The starting design is an antibody Fv set against a DUF3244 domain-containing protein from Prevotellaceae. No binding measurements enter this account: structures and outcomes alike are computed.

Target: MRRIFFYTTLLFVLMAQYPQVSFAEKRNLIFTVCKINPSDVPNDTPQRTIMMMPSVAIDEYELFFSDSHPSYIIRLENEDEYVVFEQSIPEDVLQLEIPLELKGDYKLILFQGKRMFISNITL

Starting design: VH: EVQLVQSGGDLVQPGGSLRLSCAVSGFTFSDSGMTWVRQAPGRGLEWVSLIFIEGVTNYADSVKGRFTISRDNSKNTLYLQMNSLRVEDTAVYYCARSDIKRGSRLGFDYWGQGTLVTVSS VL: DIQMTQSPSALSASVGDRVTITCQASQDIFLRLNWYQQKPGKAPKLLIYDASNLHTGVPSRFSGGGSGTDFTFTISSLQPEDIATYYCHQGLIAPYTFGQGTKVELK

Computed backbone of the complex, before any changes:
């Protein structure tokens, strides 16, 4: 009884040390991996790296990246495949706001080296 | 035939404001990205701003907070509102089409004739 | 920002000469490299998009190549009307930067 209470109290203390952030539906994005189009051929030097699927969450218009993410280029395409937004995401950027003008269904693309990672989102 | 016809260039004092216009014809304006590029006298080309088809905008750092790109699809017209003008903003300003479609970039494939903006005391 | 460095800054050549201009990007831009021609007092004109594709109406003596960070632009046989300044330009990510230009003159 006493040791169970102590562990429960310690858990509450640890949770209280972290800022309470109210997220209305923060969710992880699911990515599909695609080969880069041959017309967009990257540098010919293959890297011996472990394949790293992007770890990205979204809450409304906010994207959240892991603190160890590689550099990306982000692109949003609309349903007609027009590019509506594109920018770089350096390794030290952990949060990005998607432009509030965008409403509807989009293909979110992250470029990393020779790979594209694609997720469908609704804004 | 594609035409981009520019207007609004002038001589202004530092701190002044000016609005440039670019009237287009010969393509579906609402399906194209649009851009402004400037060239100071005797200098190279410098990208200024771009507007995507759904209204997202980008700016060069040198003009952020002072310039506003906008479009009126009902008038087939692109605008550049320039505020807090500086001597270093003196340039010929070009509007151009940016065809950003289906993962391909065609660059800036059609250009206006250019309009001179001079900022001096 | 992606810096675009052209080489040379200027060159002189005779009619019929092969002219080559290089452009180097400070980071990988894939094939998103464009080339423009500008004559004095005129707007730039798109010649080549996506490194190697000729824009509509551009003569076949113009060509481009390369990928990643290193790109080339070639005029196979210089004509008098090719006297101009040539710019490379990356269309991958804002700011969409230009090279400093290469002035091509007659000898």
């Amino acid at each position: 009884m006493r040791r169970i209470f102590f562990y429960t109290t310690l858990l509450f203390v640890l949770m209280a040390q972290y800022p309470q952030v109210s997220f209305a539906e923060k969710r992880n994005l699911i990515f599909t991996v695609c080969k880069i189009n041959p017309s967009d051929v990257p540098n010919d030097t293959p890297q011996r790296t472990i394949m790293m699927m992007p770890s990205v969450a979204i809450d409304e218009y906010e994207l959240f990246f892991s603190d160890s993410h590689p550099s990306y280029i982000i692109r949003l395409e609309n349903e007609d495949e027009y590019v509506v937004f594109e920018q770089s995401i350096p390794e030290d950027v952990l949060q990005l706001e998607i432009p509030l003008e965008l409403k509807g269904d989009y293909k979110l693309i992250l470029f990393q080296g020779k790979r594209m990672f694609i997720s469908n989102i609704t804004l | 035939e594609v035409q981009l016809v520019q207007s609004g260039g002038d001589l202004v004092q530092p701190g002044g404001s000016l609005r440039l216009s670019c009237a287009v014809s010969g393509f579906t304006f609402s399906d194209s990205g649009m851009t402004w590029v400037r060239q100071a006298p005797g200098r190279g080309l410098e990208w200024v701003s771009l507007i995507f088809i759904e209204g997202v905008t980008n700016y060069a750092d040198s003009v952020k907070g002072r310039f506003t790109i906008s479009r009126d699809n009902s008038k087939n017209t692109l605008y550049l509102q320039m505020n807090s003008l500086r001597v270093e903003d003196t340039a010929v300003y070009y509007c151009a089409r940016s065809d950003i479609k289906r993962g391909s970039r065609l660059g800036f494939d059609y250009w206006g004739q250019g309009t001179l903006v001079t900022v001096s005391s | 920002d992606i810096q675009m460095t052209q080489s040379p800054s200027a060159l002189s050549a005779s009619v019929g000469d092969r002219v080559t201009i290089t452009c180097q990007a400070s980071q990988d831009i894939f094939l998103r490299l464009n080339w423009y021609q500008q004559k004095p007092g005129k707007a730039p004109k798109l010649l080549i998009y996506d490194a190697s594709n000729l824009h509509t109406g551009v003569p076949s003596r113009f060509s481009g190549g390369g990928s990643g960070t290193d790109f080339t632009f070639t005029i196979s046989s210089l004509q008098p009307e090719d006297i101009a300044t040539y710019y490379c330009h990356q269309g991958l990510i804002a700011p969409y930067t230009f090279g400093q230009g290469t002035k091509v003159e007659l000898k």

Numbering runs sequentially along each chain, not by an antibody scheme. Binder residues are marked heavy or light; unmarked residues are the target's.

Heavy CDR2 lies across Y82 to F85 and reaches L102 and Y106, while heavy CDR3 meets E81 and Y82. Light CDR1 rests against the loop around D40, and light CDR3 covers I73 and E86 to S88. This design is the first baseline, the best so far, on which mutations are made.

Round 1 tries light D28->T + light L31->Q. The aspartate grazes P42, and the leucine lies against S39 and D40. With both mutations in place, predicted binding is about the same as for the baseline. The threonine brushes G113, and the glutamine finds no lasting partner, so the leucine's contacts seem dispensable. Neither mutation is kept.

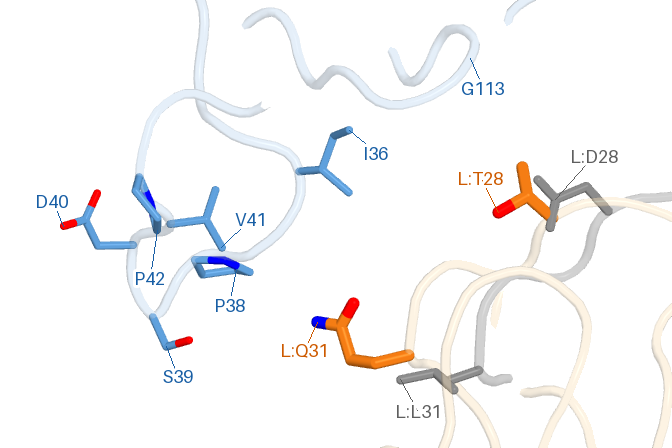
Light D28->T + light L31->Q near S39, D40, P42 and G113, with old side chains gray, new ones orange and target residues blue. Throughout, dashed lines are the polar contacts of just the one model drawn; only those that persist from model to model count as bonds in the text.

Round 2 tries heavy G55->K + light F30->N. The glycine just reaches E101, while the phenylalanine rests on D40 and P42. Relative to the baseline, the pair lowers predicted affinity and is dropped. The lysine still only skims E101, the asparagine makes no steady contact, and light R32 loses its salt bridge to D40. Removing the ring is a plausible cause, though the lysine may contribute.

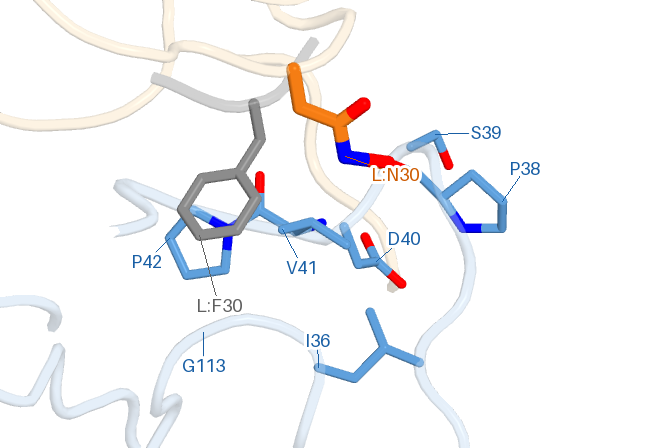
Light F30->N beside D40, P42 and G113.

Round 3 tries heavy I100->Q + light D28->W. The isoleucine lightly touches Y82 and V83, as the aspartate does P42. This variant is predicted to bind more strongly and becomes the baseline. The glutamine forms a backbone-to-backbone hydrogen bond with V83, and the tryptophan lies against K114. Light F30 gains F111 and K114, although the light R32 salt bridge to D40 is lost. Backbone pairing and a broad ring against lysine's aliphatic stem could each help; their shares cannot be separated.

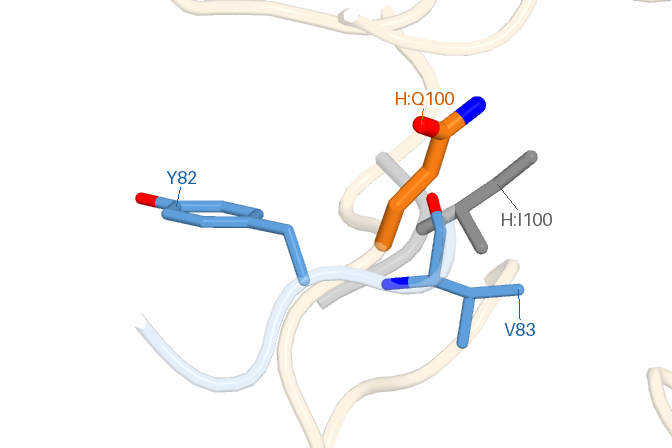
Heavy I100->Q beside Y82 and V83.

Round 4 tries heavy R105->K in CDR3. The arginine forms a salt bridge with E77 but sits near the like-charged R75. The mutation leaves the binder's modelled hold as it was and is not adopted. Lysine has no steady contact here. Perhaps the lost attraction and lost repulsion cancel, or a nearby positive charge suffices.

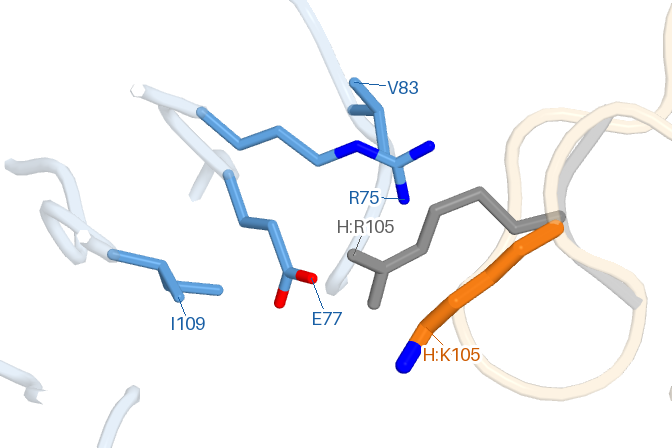
Heavy R105->K near R75, E77 and V83.

Round 5 tries heavy E54->S + heavy G55->R in CDR2. The glutamate hydrogen-bonds to N78 and Y106 and leans on V84 and L102; the glycine grazes E101. By the model's account, the pair likely diminishes binding, so the baseline stands. Serine bonds to the V84 backbone instead, arginine finds no partner, and neighboring contacts with F85 and L102 disappear. Serine is probably too short to span N78 and Y106, though replacing a flexible glycine could also disturb the loop.

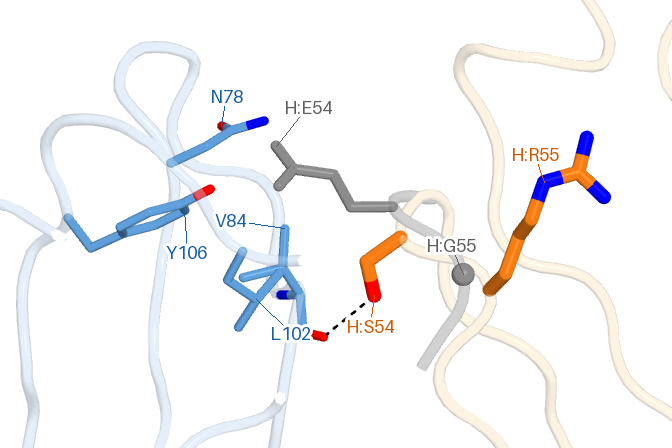
Heavy E54->S + heavy G55->R near N78, V84, L102 and Y106.

Round 6 tries light F30->T + light Y96->F. The phenylalanine now sits among D40, F111, K114, R115 and M116, and the CDR3 tyrosine hydrogen-bonds to E86. The variant is expected to bind far less tightly than the baseline and is discarded. Neither new residue keeps a steady contact. Threonine cannot cover what a ring covers, and phenylalanine lacks the hydroxyl that donates a bond to a carboxylate; either loss, or both, may be responsible.

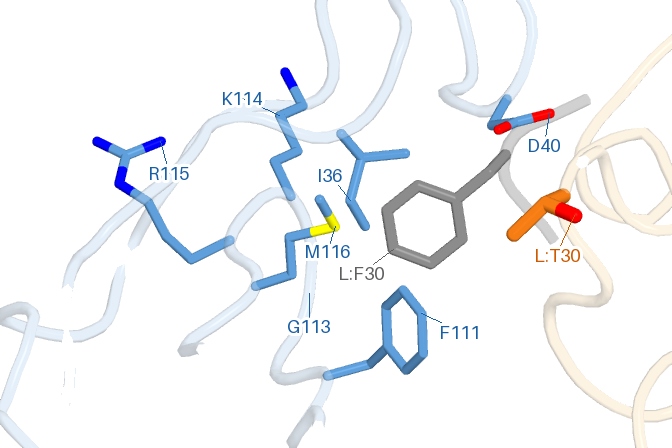
Light F30->T among D40, F111, K114, R115 and M116.

Round 7 tries heavy I53->V, at a CDR2 position resting on Y82. With valine in place, computed binding is about the same, and the baseline is retained. Valine still reaches Y82, suggesting that isoleucine's extra carbon adds little.

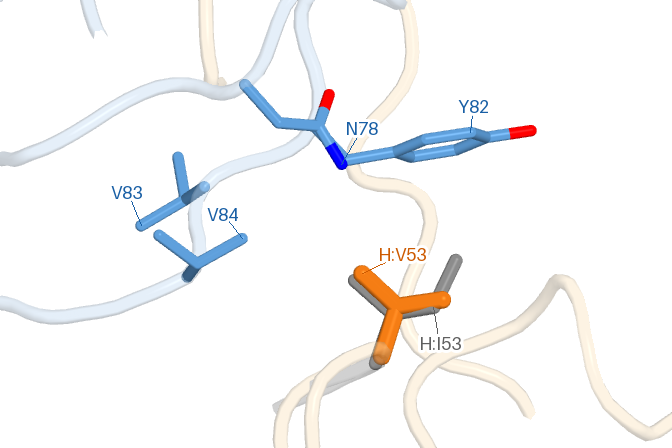
Heavy I53->V beside Y82, V83 and V84.

Round 8 tries heavy E54->D + heavy R105->H. The glutamate bonds to N78 and Y106, and the arginine pairs with E77. Against the baseline, these mutations lower predicted affinity and are set aside. Aspartate touches V84 and L102 but makes neither hydrogen bond, and histidine has no steady contact. As with serine, reach appears to matter at heavy 54, but the largely neutral histidine may share the cost.

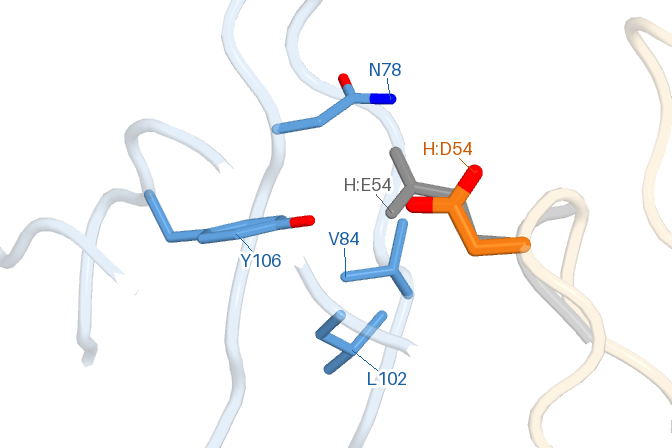
Heavy E54->D near N78, V84, L102 and Y106.

Round 9 tries heavy R102->Y + light F30->R. The CDR3 arginine pairs its backbone with that of E81 and lies near K107; the phenylalanine occupies the patch around F111 and K114. The variant probably binds less strongly, by prediction, and is not kept. Tyrosine only grazes E81, and the new arginine retains just F111. Lost backbone pairing may hurt, as may a positive charge placed near K114 and R115.

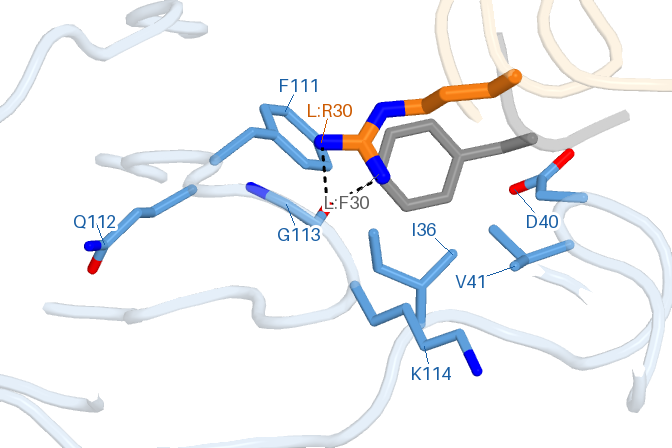
Light F30->R near D40, F111 and K114.

Round 10 tries light A94->N in CDR3, where the alanine's backbone hydrogen-bonds to E86. The mutation leaves the binder's predicted hold tighter and joins the baseline. Yet asparagine only brushes E86, and light L31 loses contact with N37. The contacts do not explain this gain.

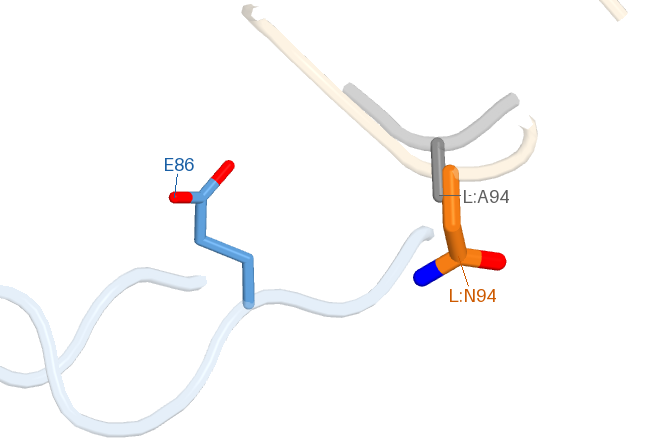
Light A94->N beside E86.

Round 11 tries light I93->V + light N94->T. The isoleucine lies on I73, E86 and Q87, and the asparagine skims E86. According to the model, the pair likely enhances binding, and both are carried forward. Valine keeps I73 and Q87, while threonine lightly touches E86 and S88. Elsewhere, heavy N58 bonds to the E86 backbone, heavy R105 forms a salt bridge with E86, and heavy Q100 settles against V83. The compact, branched pair may let the heavy chain seat more closely.

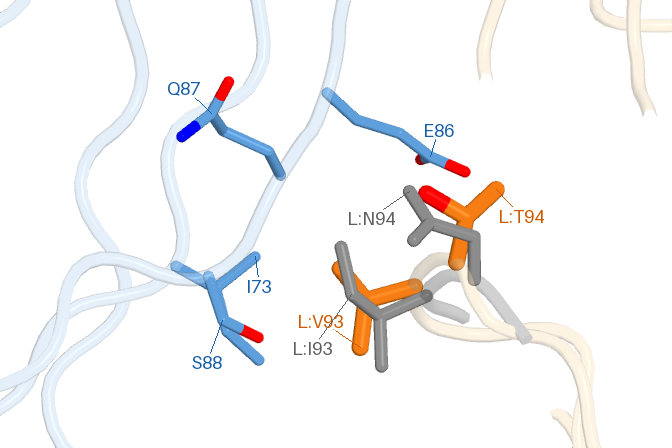
Light I93->V + light N94->T against I73, E86, Q87 and S88.

Round 12 tries heavy K101->I + light W28->N. The CDR3 lysine bonds to the D80 backbone and lies along Y82; the tryptophan rests on K114. This variant is predicted to bind far less tightly than the baseline and is dropped. Isoleucine keeps Y82 but lacks the hydrogen bond, asparagine merely grazes G113, and contacts with V83, V41 and P38 fall away elsewhere. Both loops probably lose support, in unknown proportion.

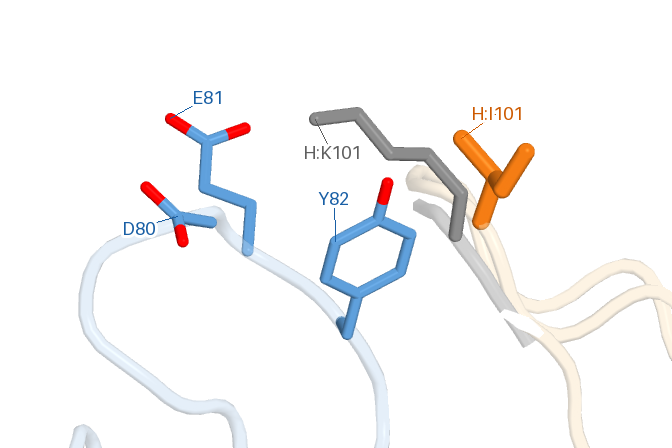
Heavy K101->I beside D80, E81 and Y82.

Round 13 tries heavy R105->Y. The arginine, still near R75, now touches V83 and pairs with E86. With tyrosine in place, modelled binding is weaker, so arginine stays. The ring makes no steady contact. Since lysine is tolerated in round 4, positive charge near E77 and E86 may be what counts, although that comparison uses an earlier baseline.

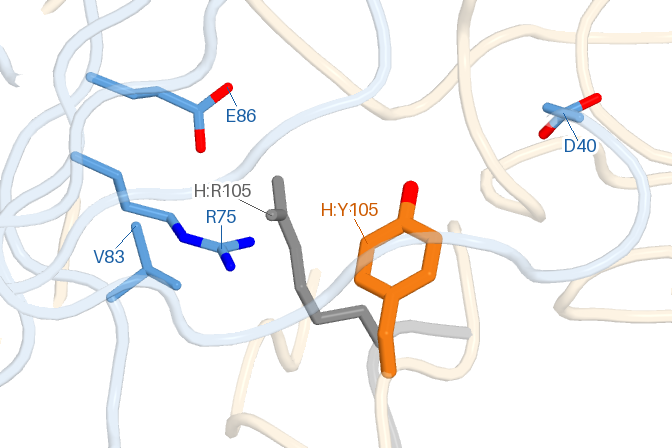
Heavy R105->Y near R75, V83 and E86.

Round 14 tries heavy D99->R + light F30->L. The aspartate just reaches Y82, and the phenylalanine contacts P38, S39, D40, F111 and K114. Compared with the baseline, the pair lowers computed affinity and is not adopted. Arginine likewise only grazes Y82, leucine skims I36, D40 and G113, and heavy F52 and heavy N58 lose their contacts with E86. Hydrophobicity alone may not replace the ring, though the charge reversal could also unsettle heavy CDR3.

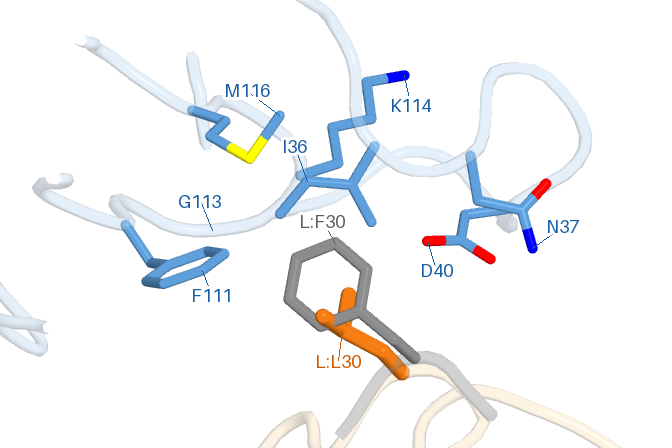
Light F30->L near I36, D40, F111 and K114.

The best design overall comes from round 11. It carries heavy I100->Q + light D28->W + light I93->V + light A94->T and is predicted to bind far better than the start.

Final design: VH: EVQLVQSGGDLVQPGGSLRLSCAVSGFTFSDSGMTWVRQAPGRGLEWVSLIFIEGVTNYADSVKGRFTISRDNSKNTLYLQMNSLRVEDTAVYYCARSDQKRGSRLGFDYWGQGTLVTVSS VL: DIQMTQSPSALSASVGDRVTITCQASQWIFLRLNWYQQKPGKAPKLLIYDASNLHTGVPSRFSGGGSGTDFTFTISSLQPEDIATYYCHQGLVTPYTFGQGTKVELK

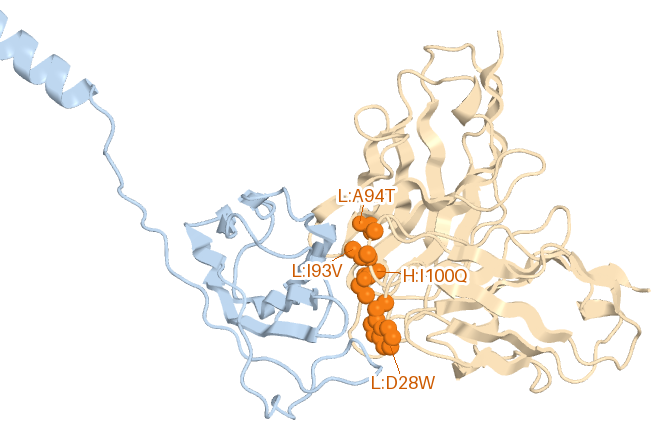
The final complex, with the target pale blue, the binder pale orange and side chains that differ from the start as orange spheres.

The predictions favor a binder that follows the target from D80 to Q87 while covering the loops around D40 and K114. On the heavy chain, that means a glutamate at heavy 54 long enough to reach N78 and Y106, backbone pairing from heavy Q100 and heavy R102, a lysine at heavy 101 reaching D80, and a positive charge at heavy 105. Heavy F52 and heavy V56 supply nonpolar contact, and heavy 53 accepts isoleucine or valine.

On the light chain, they favor aromatic rings at light 28 and 30, compact branched residues at light 93 and 94, and a tyrosine hydroxyl at light 96 for E86. They disfavor shortening heavy 54, placing tyrosine at heavy 105, and stripping light CDR1 of its rings. Most of these preferences come from paired mutations, so their assignment to single positions remains an inference.